# Side-chain swaps in a nanobody against a Moraxella catarrhalis Fic/DOC family protein

Target, the Fic/DOC family protein: MADYSEVRKILATSAQSQDEAIEKDRLERTITSIRTQRLAQNPIVGKYDFEHLSKIHKYLFEGLYDHAGELRPETEYWRKQSSDNTMLTEFAKASDCITIIKETSNFIIDNNYLKDLDRENFLYEFAVSYAEFNYAHPFLEGNGRATRILSQQLAQEAGYAFDSQKIDKAE

Starting nanobody, numbered sequentially along the chain: QVQLQESGGGLVQPGGSLRLSCAASGFTFSTYRMRWYRQAPGEEREFVAFIFRFPSITNYADSVKGRFTISRDNGKNTLYLQMNSLKPEDTAVYFCVATDIFNEPSWGQGTQVTVSS

A model of the two together, with the target as the first chain:
């Protein structure tokens, strides 16, 4: 399976009704929500590298995605330019994903897991790390949820609370 | 505010070499993804080369692979493009482009490269 958007198209087409497609999506969201809560209670320990992110993704999506925890295949689709040939949004090549994540992990480790930074410096370095995990985009699907869990774990280790809308010092 | 100033353009014969520089200021250069683009008269802007904040991660347009080398010096806040084996079709204005962590690009003014006998 080379392209998750094609997999979703096949699943949606093969559904017996639109109600079945909606119900499959609801089940996926329910299961991943439960698994997310279990990870919050019992985090997967790691070094914020691809192995760590992959274990989180596998836990979240095992049984839901055939490719859970697996690096996406190499494809030109992940490098997009606008119709006027300016840059819009693009993701890393699959061949670069592991290296980008490894270098981001090394940066985090070398800076003592962002501990003992004042709030302004923490927010800057955290935002850079979060953006690099997002740019790497290593999976066919589910990158957002896996990245948020990894990043929340990083913020908590540094002594901060993180949610999808803001980052505050943990009290 | 992001400031990008390209230099090193000029007139060169086919088969020649040029080294473009892009001096950057007003931002934390070492966290930005950097690119070169070019635009020939009457043409759309064309991607040339990309370098991540970790300089070992680079990508090139097929038309320049093996001839052009992108590099950066984060200590000097400078992006480079070494252009070898230049061809008349490389004639264009070359732009330095910096992309922040929110994927917002900032463009330089450009430097003219002309390859002709």
């Amino acid at each position: 399976m080379a392209d998750y958007s094609e997999v979703r198209k096949i699943l949606a087409t093969s559904a017996q009704s639109q109600d079945e497609a909606i119900e499959k999506d609801r089940l996926e969201r329910t299961i991943t929500s439960i698994r997310t809560q279990r990870l919050a209670q019992n985090p997967i320990v790691g070094k914020y590298d691809f192995e760590h992110l992959s274990k989180i993704h596998k836990y979240l999506f095992e049984g839901l995605y055939d490719h859970a925890g697996e690096l996406r295949p190499e494809t030109e689709y992940w490098r997009k330019q606008s119709s006027d040939n300016t840059m819009l949004t693009e993701f890393a090549k699959a061949s670069d994903c592991i290296t980008i994540i490894k270098e981001t992990s090394n940066f985090i480790i070398d800076n003592n897991y962002l501990k003992d930074l004042d709030r302004e410096n923490f927010l800057y370095e955290f935002a850079v790390s979060y953006a690099e995990f997002n740019y790497a985009h290593p999976f066919l699907e589910g990158n957002g949820r896996a990245t948020r869990i990894l990043s929340q774990q990083l913020a908590q280790e540094a002594g901060y609370a993180f949610d999808s809308q803001k980052i505050d010092k943990a009290e | 505010q992001v400031q990008l100033q390209e230099s090193g353009g000029g007139l060169v014969q086919p088969g020649g070499s040029l080294r473009l520089s892009c001096a950057a200021s007003g931002f934390t250069f070492s966290t930005y993804r950097m690119r070169w683009y070019r635009q020939a008269p009457g043409e759309e802007r064309e991607f040339v080369a990309f370098i991540f904040r970790f300089p070992s991660i680079t990508n090139y347009a097929d038309s320049v692979k093996g001839r052009f080398t992108i590099s950066r010096d984060n200590g000097k806040n400078t992006l480079y493009l070494q252009m070898n084996s230049l061809k008349p079709e490389d004639t264009a204005v070359y732009f330095c482009v910096a992309t922040d962590i929110f994927n917002e690009p900032s463009w330089g003014q450009g430097t003219q490269v002309t390859v002709s006998s």

All structures and binding changes here are computed predictions, not measurements.

## Trial 1: R33P

Predicted binding after R33P is worse than that of the parent, the best design so far. In CDR1, R33 rests against target Y135, and the variant cannot be placed reliably. Proline lacks arginine's reach and constrains the backbone, either of which could matter.

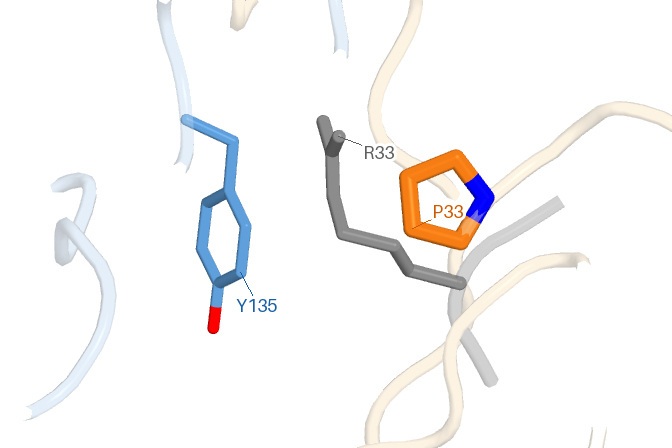
R33P near target Y135, with the old side chain gray, the new one orange and target residues blue. In every panel, a dashed line is a polar contact in that particular model; the text goes by what most predictions agree on, which may be fewer bonds.

## Trial 2: N103G

N103G yields a binder predicted to grip about as firmly as the parent. This CDR3 asparagine only grazes target L88, so there may be little to lose, though the variant's placement is uncertain. The parent stays.

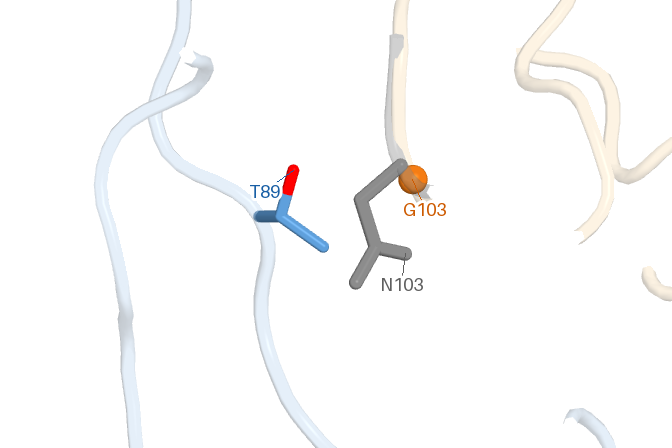
N103G near target T89.

## Trial 3: T28Q, F52W and F54I

The prediction for these swaps is essentially unaltered binding. In CDR1, Q28 keeps threonine's contact with target Y124 and adds a hydrogen bond. In CDR2, W52 retains target I100, E132 and Y135, reaches E103 and hydrogen-bonds to E132. I54, however, only brushes E103, where phenylalanine lay against both glutamates. The binder also repositions. Gains and losses may cancel, and the parent stays.

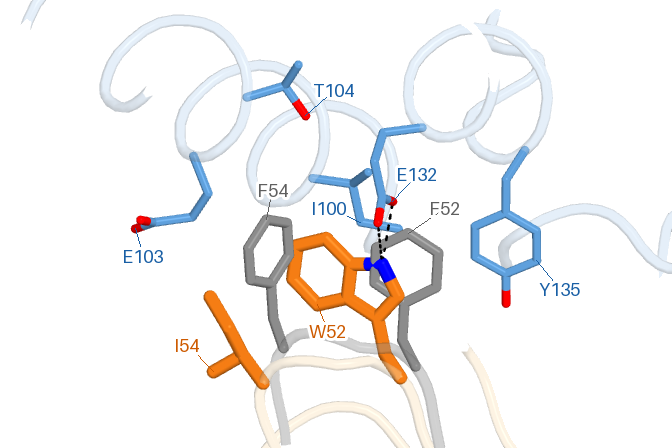
F52W and F54I beside target I100, E103, E132 and Y135.

## Trial 4: F50W

Carrying F50W, the binder forms a weaker predicted interaction than the parent. F50 in CDR2 makes only glancing contact with target Y135. The bulkier tryptophan may not fit, but no dependable complex emerges to show this.

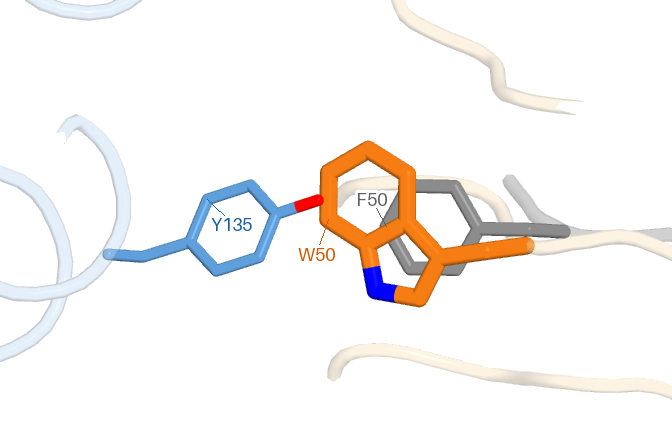
F50W near target Y135.

## Trial 5: R53L

Modelled binding after R53L is worse than the parent's. R53 in CDR2 lies against target E132 and forms a salt bridge with it. Leucine cannot supply that charge pairing, a plausible cost, although the variant's position is unresolved.

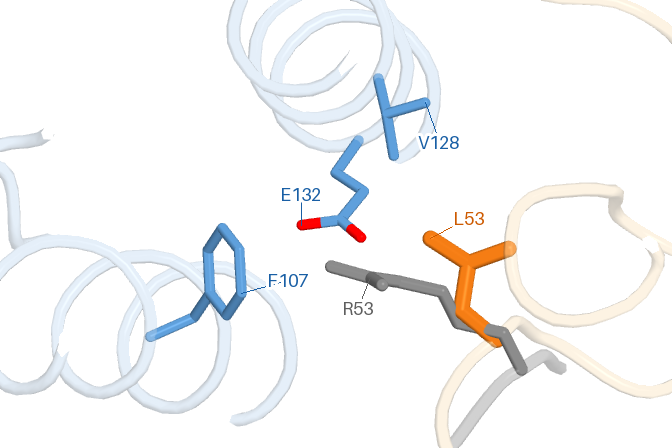
R53L near target F107, V128 and E132.

## Trial 6: R35I, R53Y and I57M

These swaps yield a binder expected to grip less firmly. In the parent, R35 in CDR1 touches target M87 and pairs with E90, R53 pairs with E132, and I57 in CDR2 nestles against helical D96, T99 and I100. Losing the positive charges is a likely cost, but the variant has no reliable placement and no single swap can be blamed.

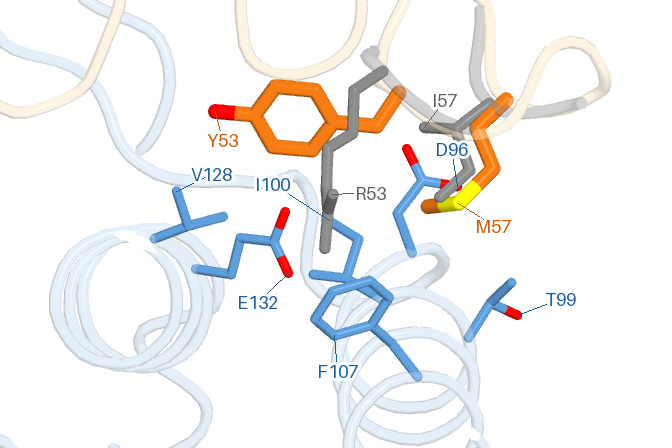
R53Y and I57M, overlaid on the parent's pose, near target D96, T99, I100 and E132.

## Trial 7: P105L

The prediction for P105L is greatly improved binding. Proline at this CDR3 position has no consistent target contact. Leucine settles against target Q81, N85, T86, M87 and L88, and its backbone hydrogen-bonds to that of T86. As the binder repositions, its N103 gains packing and a backbone hydrogen bond with target L88, and its E104 meets target M87.

Leucine offers both a nonpolar side chain and the backbone NH that proline lacks, which probably lets CDR3 lie along this loop and strand. The variant becomes the parent.

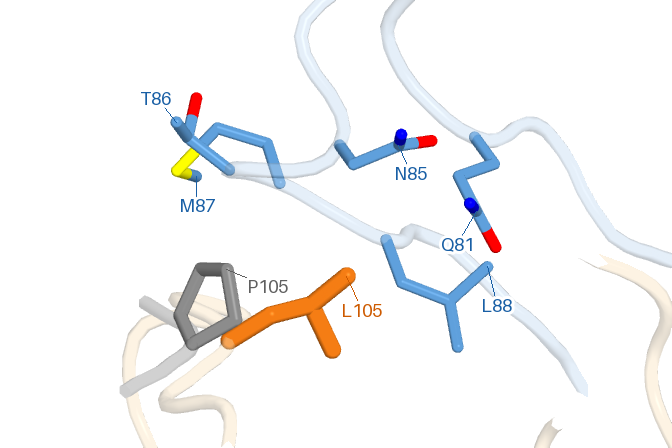
P105L beside target Q81, N85, T86, M87 and L88.

## Trial 8: F54R

With F54R, the predicted interaction is weaker than the parent's. F54 touches target E103, whereas arginine also reaches F107 and forms a salt bridge with E132. Binder R53 gains contact with target V128, and binder S56 hydrogen-bonds to target E103. However, binder R35 comes close to the like-charged target R79. Repulsion could offset the gains, but the contacts do not settle the cause.

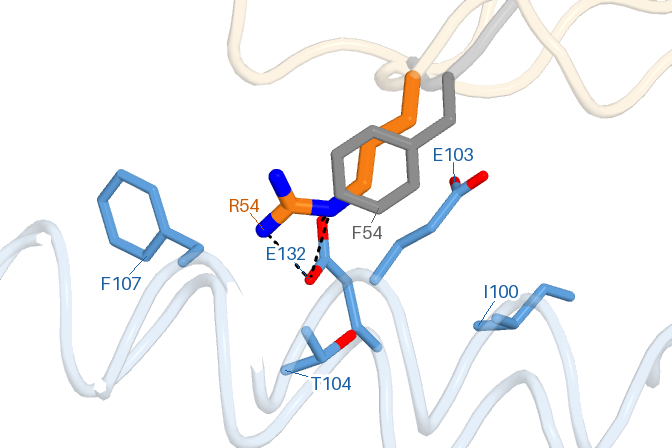
F54R beside target E103, F107 and E132.

## Trial 9: R53H

Computed binding after R53H is far worse than the parent's, and the variant's placement is unreliable. Histidine is shorter than arginine and mostly uncharged at neutral pH, so it probably cannot sustain the salt bridge to target E132.

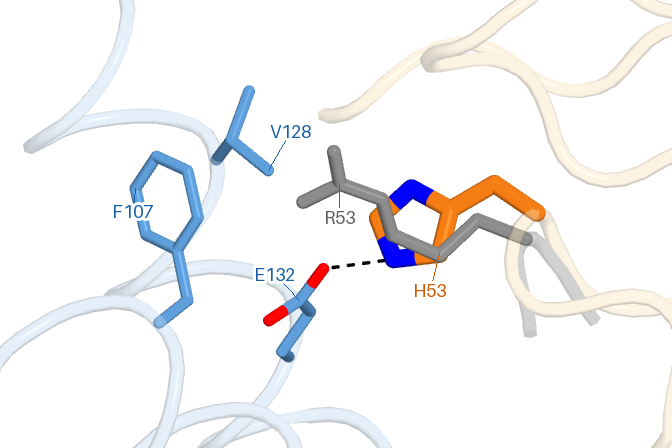
R53H near target F107, V128 and E132.

## Trial 10: L105Q

L105Q yields a binder predicted to grip much less firmly. Glutamine keeps none of leucine's stable contacts. Binder N103 also loses its backbone bond to target L88, binder R35 its contact with L88, and framework Y37 its hydrogen bond to target Q81. Glutamine has a backbone NH too, so leucine's nonpolar side chain appears essential to the fit.

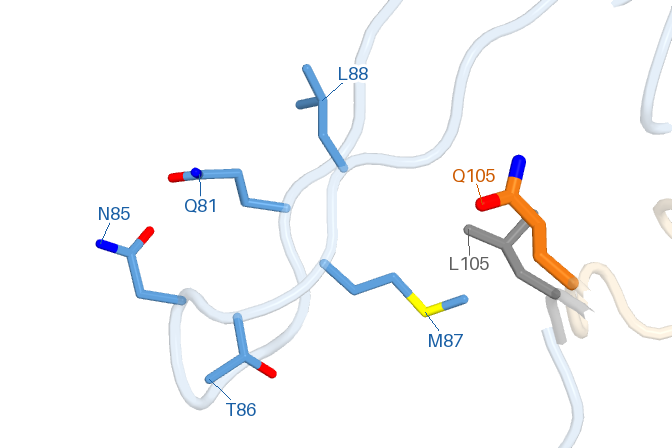
L105Q near target Q81, N85, T86, M87 and L88.

## Trial 11: R53K

The prediction for R53K is impaired binding. Lysine preserves both the packing and the salt bridge with target E132, and binder N59 gains contact with target Y77, so the contacts do not explain the decline. Arginine's broad, flat charged group may suit the site better than charge alone.

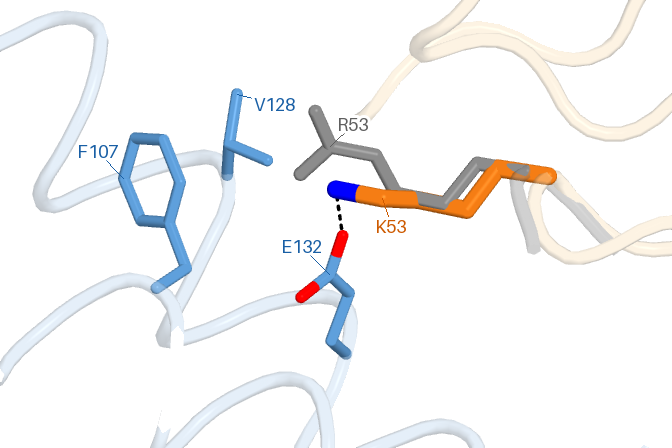
R53K beside target F107, V128 and E132.

## Trial 12: F52Y, P55G and N103D

Carrying these swaps, the binder forms a stronger predicted interaction than the parent. Y52 keeps the ring's contacts with target I100, E132 and Y135 and adds a hydrogen bond to E132. Neither proline nor glycine at CDR2 position 55 touches the target consistently, though glycine may loosen the loop. D103 retains asparagine's hold on target L88 and adds packing and a hydrogen bond with T89.

Elsewhere, binder R33 pairs with target E132, S56 hydrogen-bonds to target E103, and F50 leaves target Y135. The credit cannot be divided among the swaps, and all pass into the new parent.

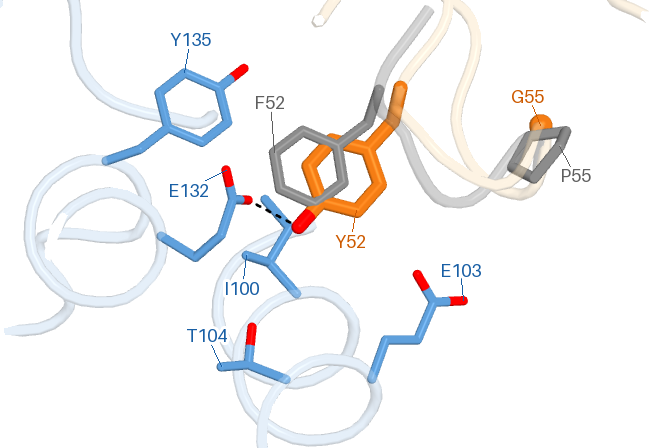
F52Y and P55G near target I100, E103, E132 and Y135.

## Trial 13: F54R

Predicted binding after F54R is better than that of the current parent. Arginine keeps phenylalanine's contact with target E103 and adds a salt bridge to E132. Binder R33 switches from target E132 to E90, while Y52 loses its packing against E132 and R35 its contact with target L88.

The same swap formed the same bridge in trial 8 yet fared worse, so the bridge alone is insufficient. Its value seems to depend on the swaps from trial 12, perhaps through a changed CDR2 shape. R54 joins the parent.

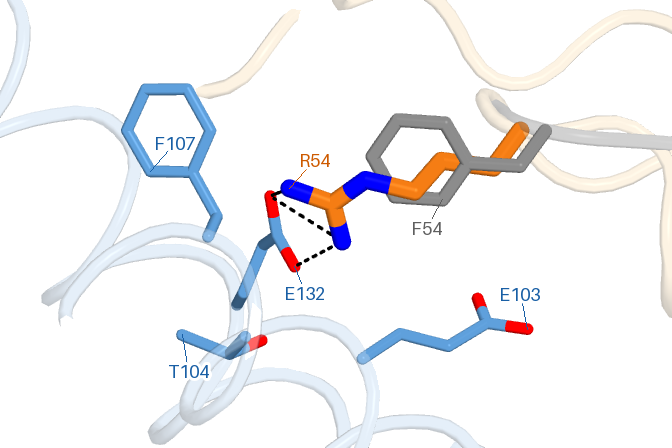
F54R beside target E103, F107 and E132.

## Trial 14: I57R

I57R yields a binder expected to grip far less firmly, with no trustworthy placement. Isoleucine fits against target D96, T99 and I100. Although D96 is acidic, this helical patch seems to prefer compact nonpolar packing to a long, charged side chain.

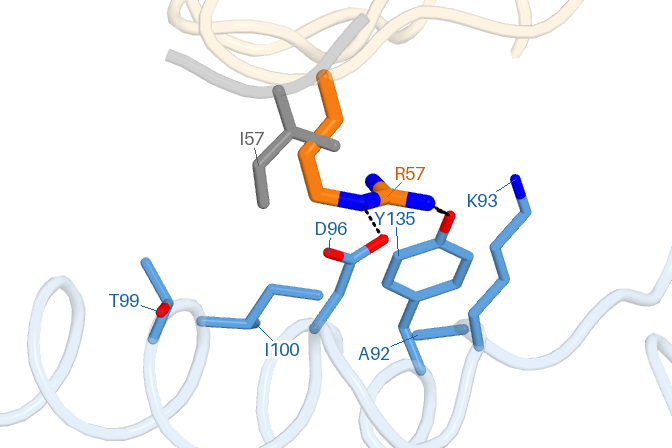
I57R near target D96, T99 and I100.

## Trial 15: L105P

The prediction for L105P is severely impaired binding. Restoring proline removes leucine's packing and its backbone bond to target T86. Binder D103 also loses its backbone bond to target L88, R33 its bridge to target E90, and Y37 a hydrogen bond to target R79. The later swaps apparently still depend on leucine as an anchor.

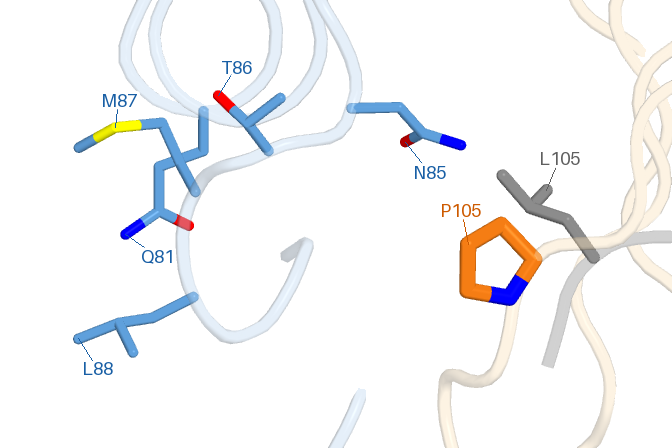
L105P near target Q81, N85, T86, M87 and L88.

## Trial 16: S56G, I57L and D103R

With these swaps, the modelled interaction is far weaker than the parent's. Glycine removes the hydroxyl that S56 offers target E103, leucine reshapes the side chain against target D96, T99 and I100, and arginine reverses the charge beside target L88 and T89. Any could contribute, and the complex is too uncertain to tell them apart.

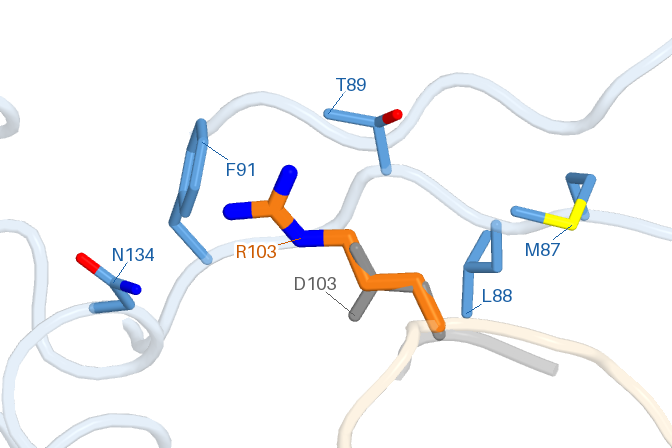
D103R near target M87, L88 and T89.

## Trial 17: L105S

Predicted binding after L105S is worse than the parent's. Small, polar serine makes no lasting target contact, and binder D103 loses its backbone bond to target L88 and its hold on T89. As with glutamine, a backbone NH seems insufficient without leucine's nonpolar bulk. The parent stays.

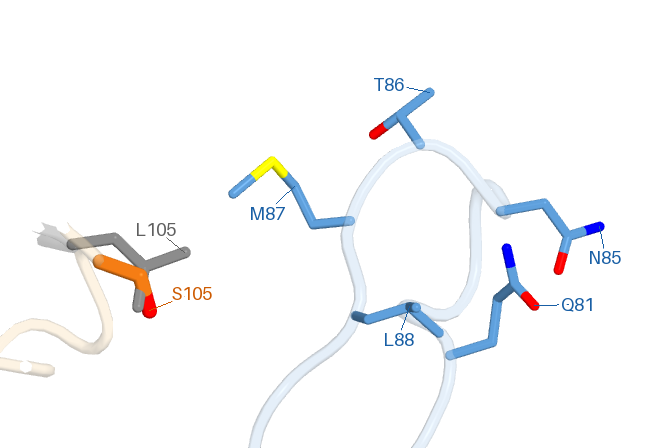
L105S near target Q81, N85, T86, M87 and L88.

## The final design

The best design comes from trial 13 and carries F52Y, F54R, P55G, N103D and P105L. Its predicted binding is far better than the starting nanobody's, with moderate confidence in the modelled interface.

Final sequence: QVQLQESGGGLVQPGGSLRLSCAASGFTFSTYRMRWYRQAPGEEREFVAFIYRRGSITNYADSVKGRFTISRDNGKNTLYLQMNSLKPEDTAVYFCVATDIFDELSWGQGTQVTVSS

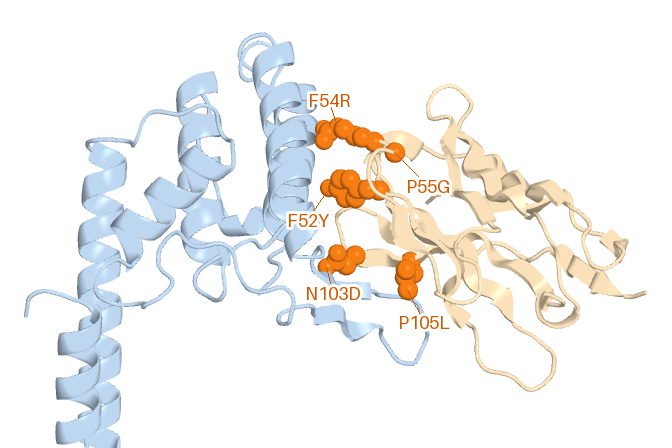
The final complex, with the target pale blue, the binder pale orange and side chains that differ from the start as orange spheres.

## What this target wants

The predictions most clearly favor leucine at binder position 105, against target Q81 and N85 through L88. Backbone hydrogen bonds from L105 and D103 secure CDR3 along that stretch, and D103 also engages target T89.

On the target's helices, they favor arginine at binder position 53 for E132 and isoleucine at 57 for D96, T99 and I100. The final design also sets an aromatic ring at 52 against target I100 and Y135, and S56 against target E103. Arginine at 54 helps only in the design already carrying Y52, G55 and D103. Binder R33 and R35 pair with target E90, although R35 remains near the like-charged target R79.

The predictions argue against proline or the polar glutamine and serine at 105, replacing R53 even with lysine, arginine at 57, proline at 33 and tryptophan at 50. They favor judging each new salt bridge together with the residues around it.